The surface we are looking at belongs to a DUF72 domain-containing protein from Bacteroidota. It is assembled from loops, parts of helices and a few strand residues, and it mixes aromatic rings with polar and charged side chains. The binder meant to cover it was a minibinder of 70 residues in three helices. None of the binders here was ever made or tested, so every structure and every effect on binding is a prediction.

Here is the target: MDFGKLADISRVDFTLPPNHPDTLPLLQQSGSYLKPQVYVGLPVWVNKAWVGKYYPAGIPEKESLLWYGKQFNTIELNSTHYHIPSPDTIDRWRNMVPRGFKFCPKFPQLISHEAALRSTQDVTAAFCSAIAGLEDKLGEAFLQLPPSFAPNQLPDLEAFLQFVPESVPLTIELRHPDWFVDNIASMELFEVLEKYKAGTVLTDVAGRRDVLHMRLTTPSAMIRFVGNGLHPTDYTRIDAWVERLQEWFSNGLRQLYFFVHEPDNTLAPELEIYLVERLNKVCGFDLKLPKKYVQPVQGELF

And here is the starting binder: GKKIRTPAQIAEEEEDAMFLLQAILEKLGVTDSDDDDALGYRLMREILEAFENGDLDLEAARQLVREIRA

The predicted pose of the binder on its target:
């Protein structure tokens, strides 16, 4: 069963949790009131339904990243979970997107799941070396830990954080509920993350409200939002996030990565457009909206 | 014995393999799974083996995915 996906959401309480008590103090201490950097994107750059709509008609599908980068300023890069790309692939990805674009790579499952972080120094170094080739287009890498990764494994997480290069911005997604219901486990976790300047991933999905938290450990936020096919709650949930984000920006949030997921992602750009419009209106940004490609009307070509 | 490929051809074929994996993962909904079954890892390994053997074919990979998920 996929994490947090539900067939019937009619009884889900989508109310965002209140801020963790340490979130605003962290932002006030470590953040900045200069214009924040805001990245909004999707978990994939390939979808046939986007050709002729968000990408020009007739493009080869292998050019999708080029056109994705013209429409969106970040990507949640999930294929790295399954394969560490070669330097040539990284170089090609870096060259296909504009200056200012950010890739946010997911850590390999070999590290996070199969090894559960133990004895991963060599493969972690290989992964970090590969994604360093993205240069200034490397955003924040994220380590998604399985639901079985429990608080008694905190020493393994701390040992792992000791050998990740400081040059790789890192965020952590935790899925065992005991991290968030046990106050001692929570305190120890967030102290370790702050010590190593590792951020948190906030995953908003219908079926796992028990692991959605509002604790930031760096002045950067990474949000993974999973909608329900443009259900009306997709929009009210985005509105609530935008209000929360306005509060965080007002208190010193420097950087946002917000990734919009839909069931087959065909609909994700429409929800992303709504989010960007709300961020611009409520938070005062001037973020670029993806444009829709339309066939020119005869006469307008001339 | 394998096909002689230039470094540029090898890099393009890896990009095609990564593109195929991304498309398959999106289509099959495995981009965010808690399942300990490493389906995406097995699919990527098999796609890469086909790439190394010079046998990468989008339709063959789609058929493999259908068979694995049946």

Each round edited the best design so far, which I'll call the parent, and was judged against it. The first parent had no reliable placement on the target.

## Round 1: positions 14 and 26

E14→H + E26→R was worth a look, because it impaired predicted binding. Both edits removed acids from the binder's first helix, making it less negative. Neither version settled convincingly on the target, so I have no contacts with which to explain the loss. The edits were dropped.

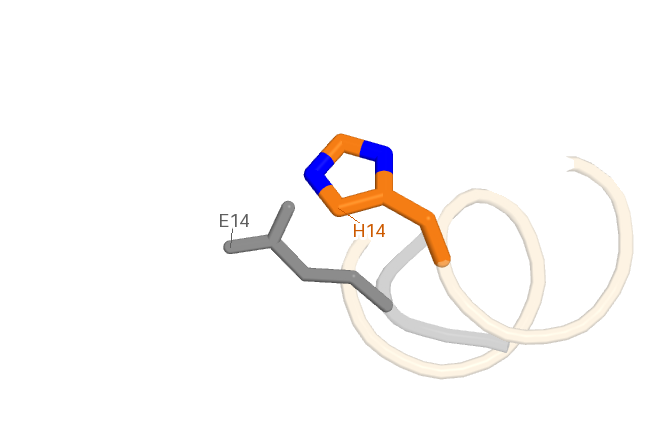
E14→H, with the old binder laid onto the new pose, the old side chain gray and the new one orange; target residues, blue in these close-ups, are too distant to appear here. Dashes in these pictures mark polar contacts in a single prediction; the discussion ignores those that don't recur across predictions.

## Round 2: positions 16, 28 and 37

Where D16→N + L28→R + D37→P was made, the computed affinity was roughly preserved. The first helix lost an acid and traded a leucine for a positive charge, while a loop gained a rigid proline. The binder's position remained uncertain, and the starting design stayed the parent.

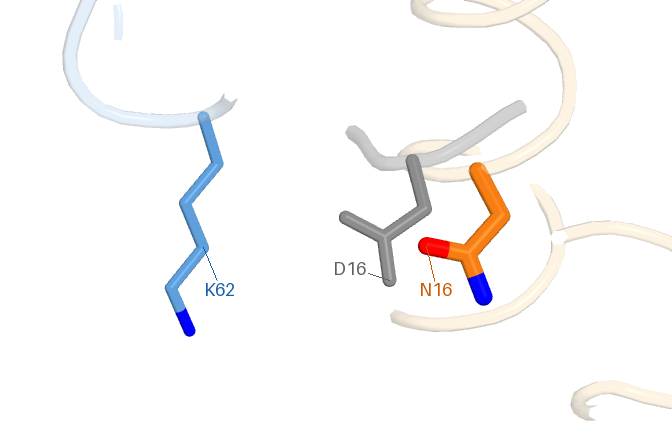
D16→N on the binder, shown with the target's K62.

## Round 3: positions 25, 34 and 62

Swapping in L25→V + D34→R + R62→T left a weaker binder in the prediction. This reversed a loop charge and put β-branched residues, which generally suit helices less well, into the first and third helices. That may have cost stability, but there was no trustworthy interface to inspect. None of it was kept.

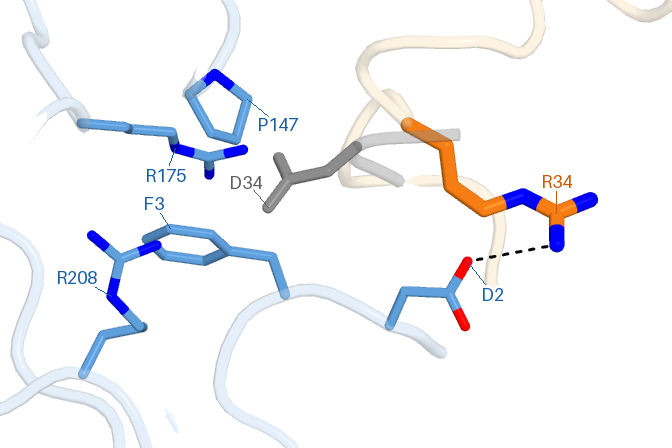
D34→R, shown with the target's D2, F3, P147, R175 and R208.

## Round 4: positions 11, 21 and 32

A11→L + L21→Y + D32→Y probably impaired binding, going by the prediction. The first helix received larger side chains, and a loop acid became aromatic. The added bulk brought no well-defined complex, so the cause stayed open and the parent stood.

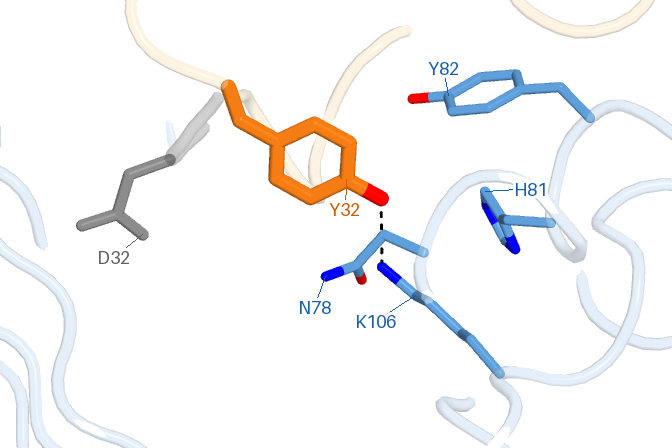
D32→Y, with the old binder laid onto the new pose, beside the target's N78, H81, Y82 and K106.

## Round 5: position 26

With E26→K, the binder was expected to bind less tightly. As in round 1, a positive charge replaced this first-helix acid, but now the edit stood alone. That hinted that the position disfavored basic residues, although no dependable contacts could show why. The glutamate stayed.

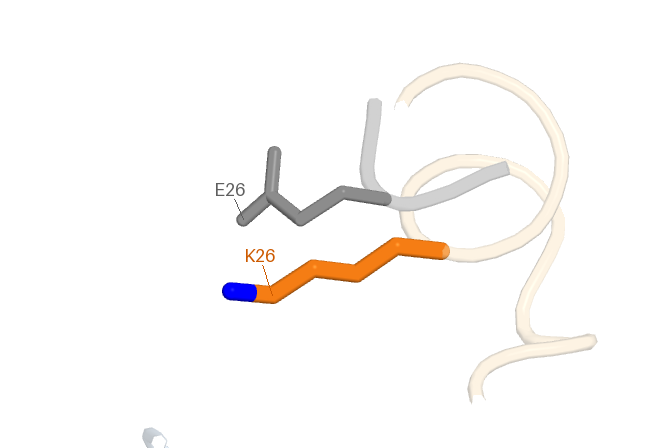
E26→K, with the old binder laid onto the new pose and no target residue near enough to draw.

## Round 6: position 18

The M18→F variant was predicted to bind far more tightly than the parent. For the first time, the binder took up a well-defined position. Its new ring, on the first helix, rested against the target's S79, H83, P85, T89 and W93. Methionine is flexible, whereas phenylalanine offers a flat, rigid face, and I would infer that this suited a pocket lined with histidine, proline and tryptophan rings. This variant became the parent.

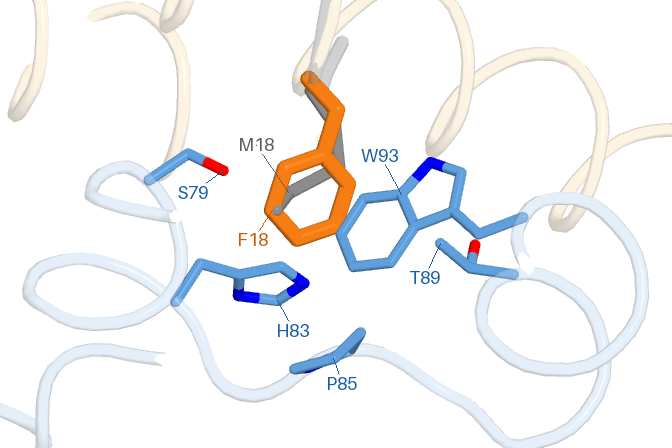
M18→F, among the target's S79, H83, P85, T89 and W93.

## Round 7: positions 22 and 62

Q22→M + R62→I deserved a look, because it severely impaired modelled binding. In the parent, Q22 on the first helix lay against the target's W45 and V46 and hydrogen-bonded to the W45 backbone. The binder's R62, on the third helix, formed a salt bridge with the target's E61. The hydrophobic replacements could supply neither polar interaction, and the binder no longer had a reliable placement. Either edit could have been responsible, and both were discarded.

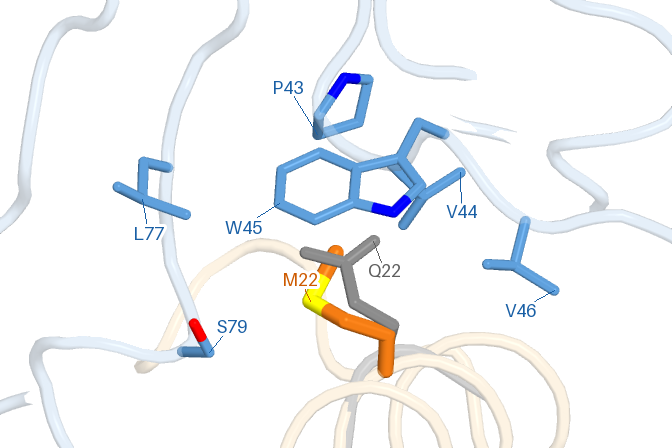
Q22→M, with the target's P43, V44, W45, V46, L77 and S79.

## Round 8: position 25

Where L25→P was made, predicted affinity fell sharply. The leucine had nestled against the target's N78, S79 and Y82, while proline made no lasting contact. Proline also lacks the backbone hydrogen that a helix needs, so it may have distorted the first helix. Consistent with that, the binder's Q22 lost its packing against target V46, and its E26 stopped packing against target N47. New contacts, including a salt bridge from binder E12 to target K62, did not compensate. The leucine stayed.

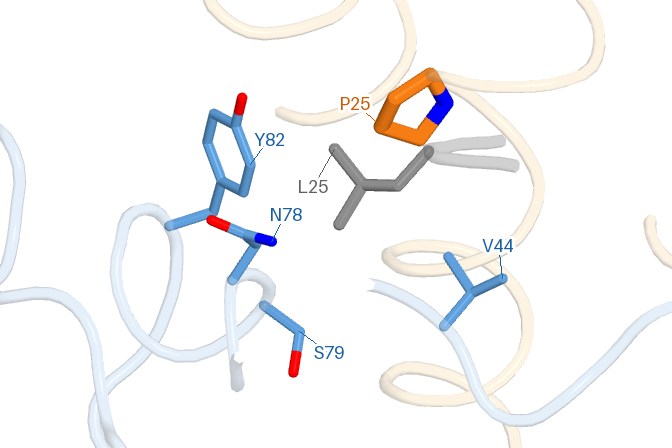
L25→P, with the target's V44, N78, S79 and Y82.

## Round 9: position 22

Swapping in Q22→E left a binder computed to be about as good as the parent. Glutamate has nearly the shape of glutamine, and it still lay against the target's W45 and V46. It gave up the hydrogen bond to the W45 backbone and found one to target S79, while binder D32 lost its bond to target Q144. Apparently a polar residue of this size could change partners at little cost. The parent kept Q22.

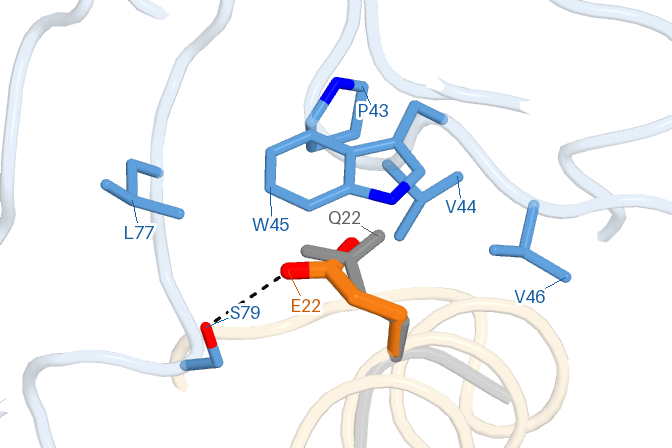
Q22→E, with target residues including W45, V46 and S79.

## Round 10: positions 16 and 26

D16→N + E26→D probably made little difference to binding, as modelled. The binder's D16 had formed a salt bridge with the target's K62, which neutral asparagine only grazed. At position 26, the shorter acid kept the packing against target V44 and N47 and the hydrogen bond to N47, and it no longer sat close to the negative charge of target D264. A lost attraction and a relieved repulsion may have cancelled. The parent was unchanged.

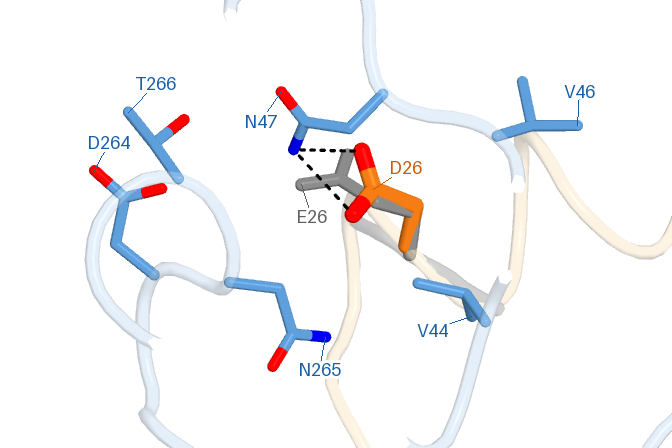
E26→D, with target residues including V44, N47 and D264.

## Round 11: positions 14, 25 and 35

With E14→R + L25→N + D35→I, the binder was expected to bind far less tightly. Its E14 had hydrogen-bonded to the target's H83, S86 and T89, including the S86 backbone. Arginine is a long, positive donor and a poor substitute for a carboxylate acceptor. Asparagine meanwhile removed the hydrophobic side chain at binder position 25, whereas loop residue D35 had only brushed the target's M1. The complex became ill-defined. I suspect the first two edits, though neither was isolated, and all three were dropped.

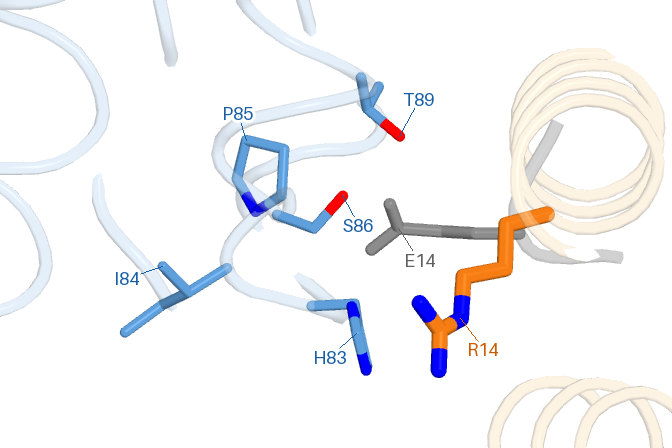
E14→R, with the target's H83, I84, P85, S86 and T89.

## Round 12: positions 33, 41 and 62

The S33→R + Y41→F + R62→G variant bound much less tightly than the parent in the prediction. In the binder's loop, R33 exchanged serine's hydrogen bond to target D2 for a salt bridge and made a backbone hydrogen bond to target R175. On the second helix, F41 still touched target Y82 and also reached Q109. But G62 lost the salt bridge to target E61, and the binder's L48 and F51 came away from the target's Y82 and H83 patch. Glycine may have loosened the helical bundle, though the blame could not be assigned. The set was rejected.

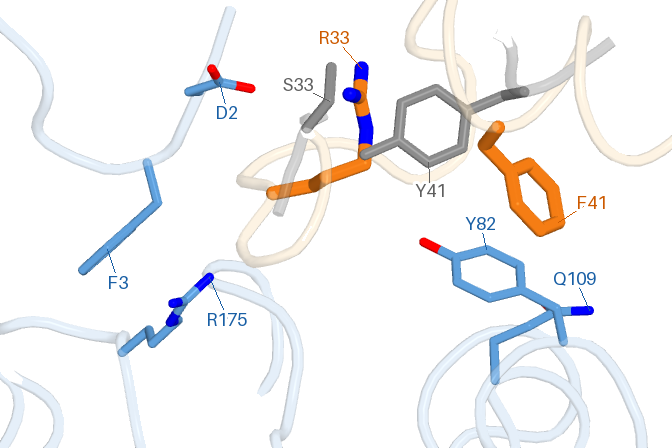
S33→R + Y41→F, with the target's D2, F3, Y82, Q109 and R175.

## Round 13: positions 26 and 28

E26→D + L28→F was worth a look, because it improved predicted binding. As in round 10, the binder's D26 held on to target V44 and N47 while avoiding the like charge of D264. Its L28 had scarcely reached the target's K5, and F28 made no persistent contact. Elsewhere, binder Y41 gained packing and a hydrogen bond with target Q109. Relief of repulsion is a plausible explanation, but E26→D was never tried alone, and the phenylalanine could have acted indirectly. Both edits went into the new parent.

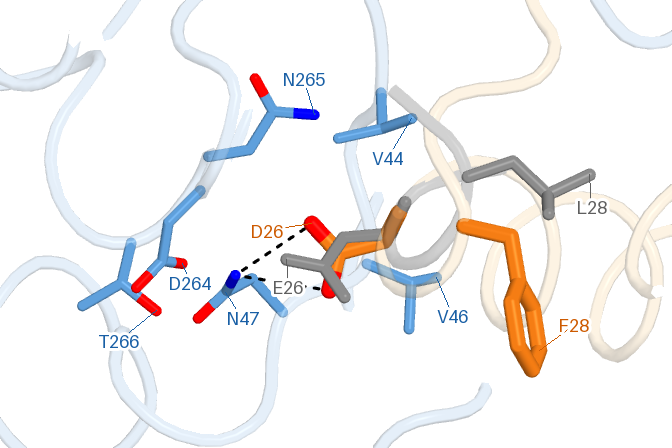
E26→D + L28→F, with target residues including V44, N47 and D264.

## Round 14: positions 12, 16 and 58

Where E12→R + D16→N + L58→D was made, computed affinity climbed. All three sat around the target's K62. On the binder's third helix, D58 formed a salt bridge with that lysine, which leucine had hardly touched. On the first helix, N16 made a hydrogen bond in place of the old salt bridge. R12 brought an unfavorable like charge near the lysine, where glutamate had made no steady contact.

Further off, binder R69 took over from R62 in pairing with target E61 and leaned on target K48, while binder D26 gained a hydrogen bond to target N265. The rearranged charge pairs may explain the gain, but no single edit can claim it. All three were carried forward.

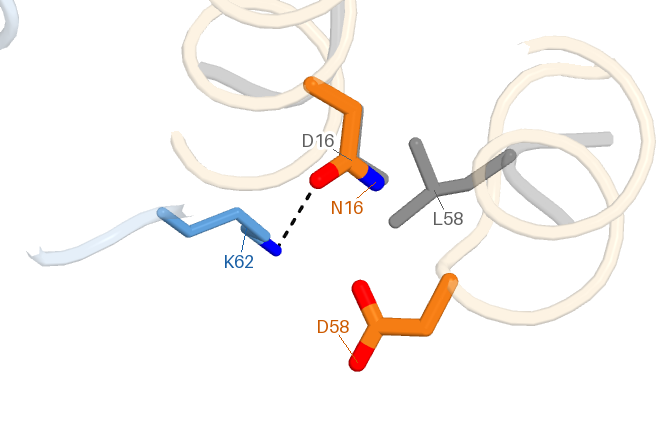
D16→N + L58→D, with the target's K62.

## Round 15: position 32

Swapping in D32→P left an about equally good binder, by prediction. This loop aspartate had lain against the target's F3 and R175, with a salt bridge to R175 and a hydrogen bond to Q144. Proline merely skimmed target D2 and Y82. Binder S33 gained a backbone hydrogen bond to target D2, and binder Y41 lost touch with target Y82. The contacts do not explain why so much could go at so little cost; perhaps a stiffer loop compensated. The parent kept D32.

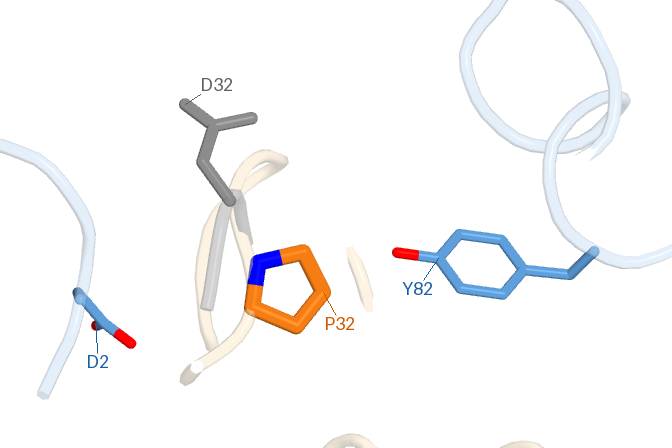
D32→P, with the old binder laid onto the new pose, beside the target's D2 and Y82.

## Round 16: position 21

L21→F probably impaired binding, according to the computation. The leucine, on the first helix, had rested against target S79. The larger ring met target Y82 instead, and the whole binder shifted. It picked up contacts with the target's H81, Q109 and L110, but its F18 came off target P85 and its N16 lost the hydrogen bond to target K62. The ring seems to have been too bulky for the existing fit, and it was not kept.

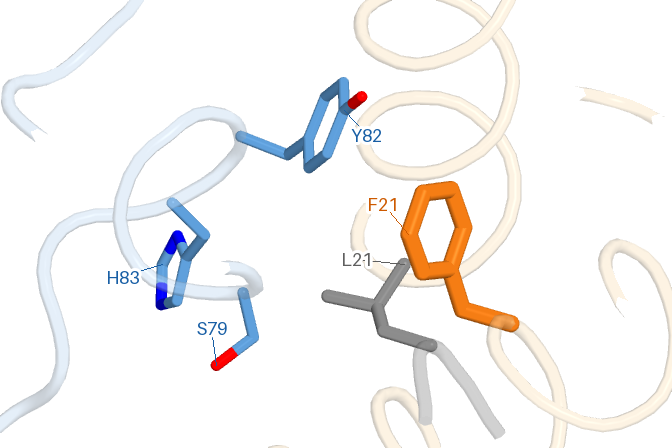
L21→F, with the target's S79, Y82 and H83.

## Round 17: position 30

With V30→Y, the binder was expected to bind less tightly. This loop valine had been tucked against the target's P43, N78 and H261, whereas tyrosine found no stable contact. Binder R69 also lost its packing against target K48. Most likely the space suited a compact side chain and could not take a long aromatic one. The valine stayed.

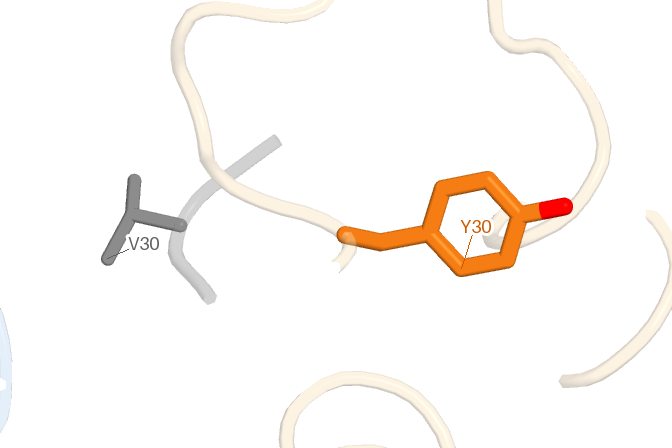
V30→Y, with the old binder laid onto the new pose and no target residue near enough to draw.

## What this target wants

The best design overall came from round 14. It carried E12→R + D16→N + M18→F + E26→D + L28→F + L58→D, had a well-defined modelled interface, and was predicted to bind far better than the start.

Here is its sequence: GKKIRTPAQIAREEENAFFLLQAILDKFGVTDSDDDDALGYRLMREILEAFENGDLDDEAARQLVREIRA

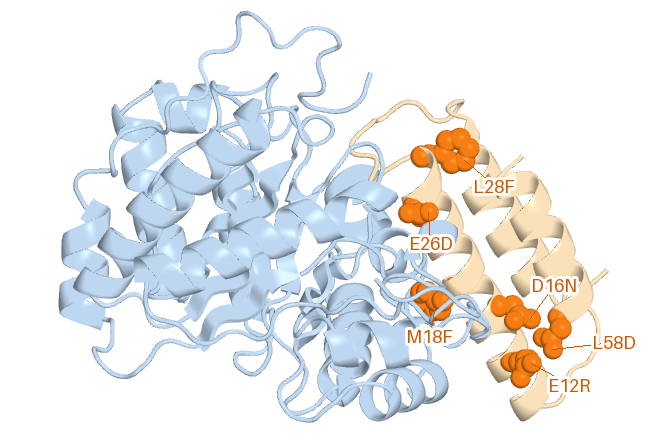
The whole final complex, with the target pale blue, the binder pale orange and the side chains that differ from the start as orange spheres.

The predictions favor an interface carried by the binder's first helix. The clearest preference is for phenylalanine at position 18, against the target's H83, P85 and W93. Around it, they favor glutamate at 14 for hydrogen bonds to target H83, S86 and T89, leucines at 21 and 25 beside target S79, and glutamine or glutamate at 22 against target W45 and V46. In the following loop they prefer a compact hydrophobic residue at 30, while position 32 appears more forgiving.

With less certainty, since these edits came in groups, they favor a short acid at binder position 26, reaching target N47 while staying clear of D264, and an acid at 58 for target K62. The best model also pairs a third-helix arginine with target E61, and covers the target's Y82 and H83 with the binder's Y41, M44, L48 and F51.

The predictions argue against proline at binder position 25, larger aromatic rings at 21 or 30, and a positive charge at 26. Grouped edits also cast doubt on replacing the acid at 14, making 22 hydrophobic or removing the arginine at 62. Above all, they favor keeping the first helix seated, with its phenylalanine in the pocket and its polar neighbors matched to partners on the target.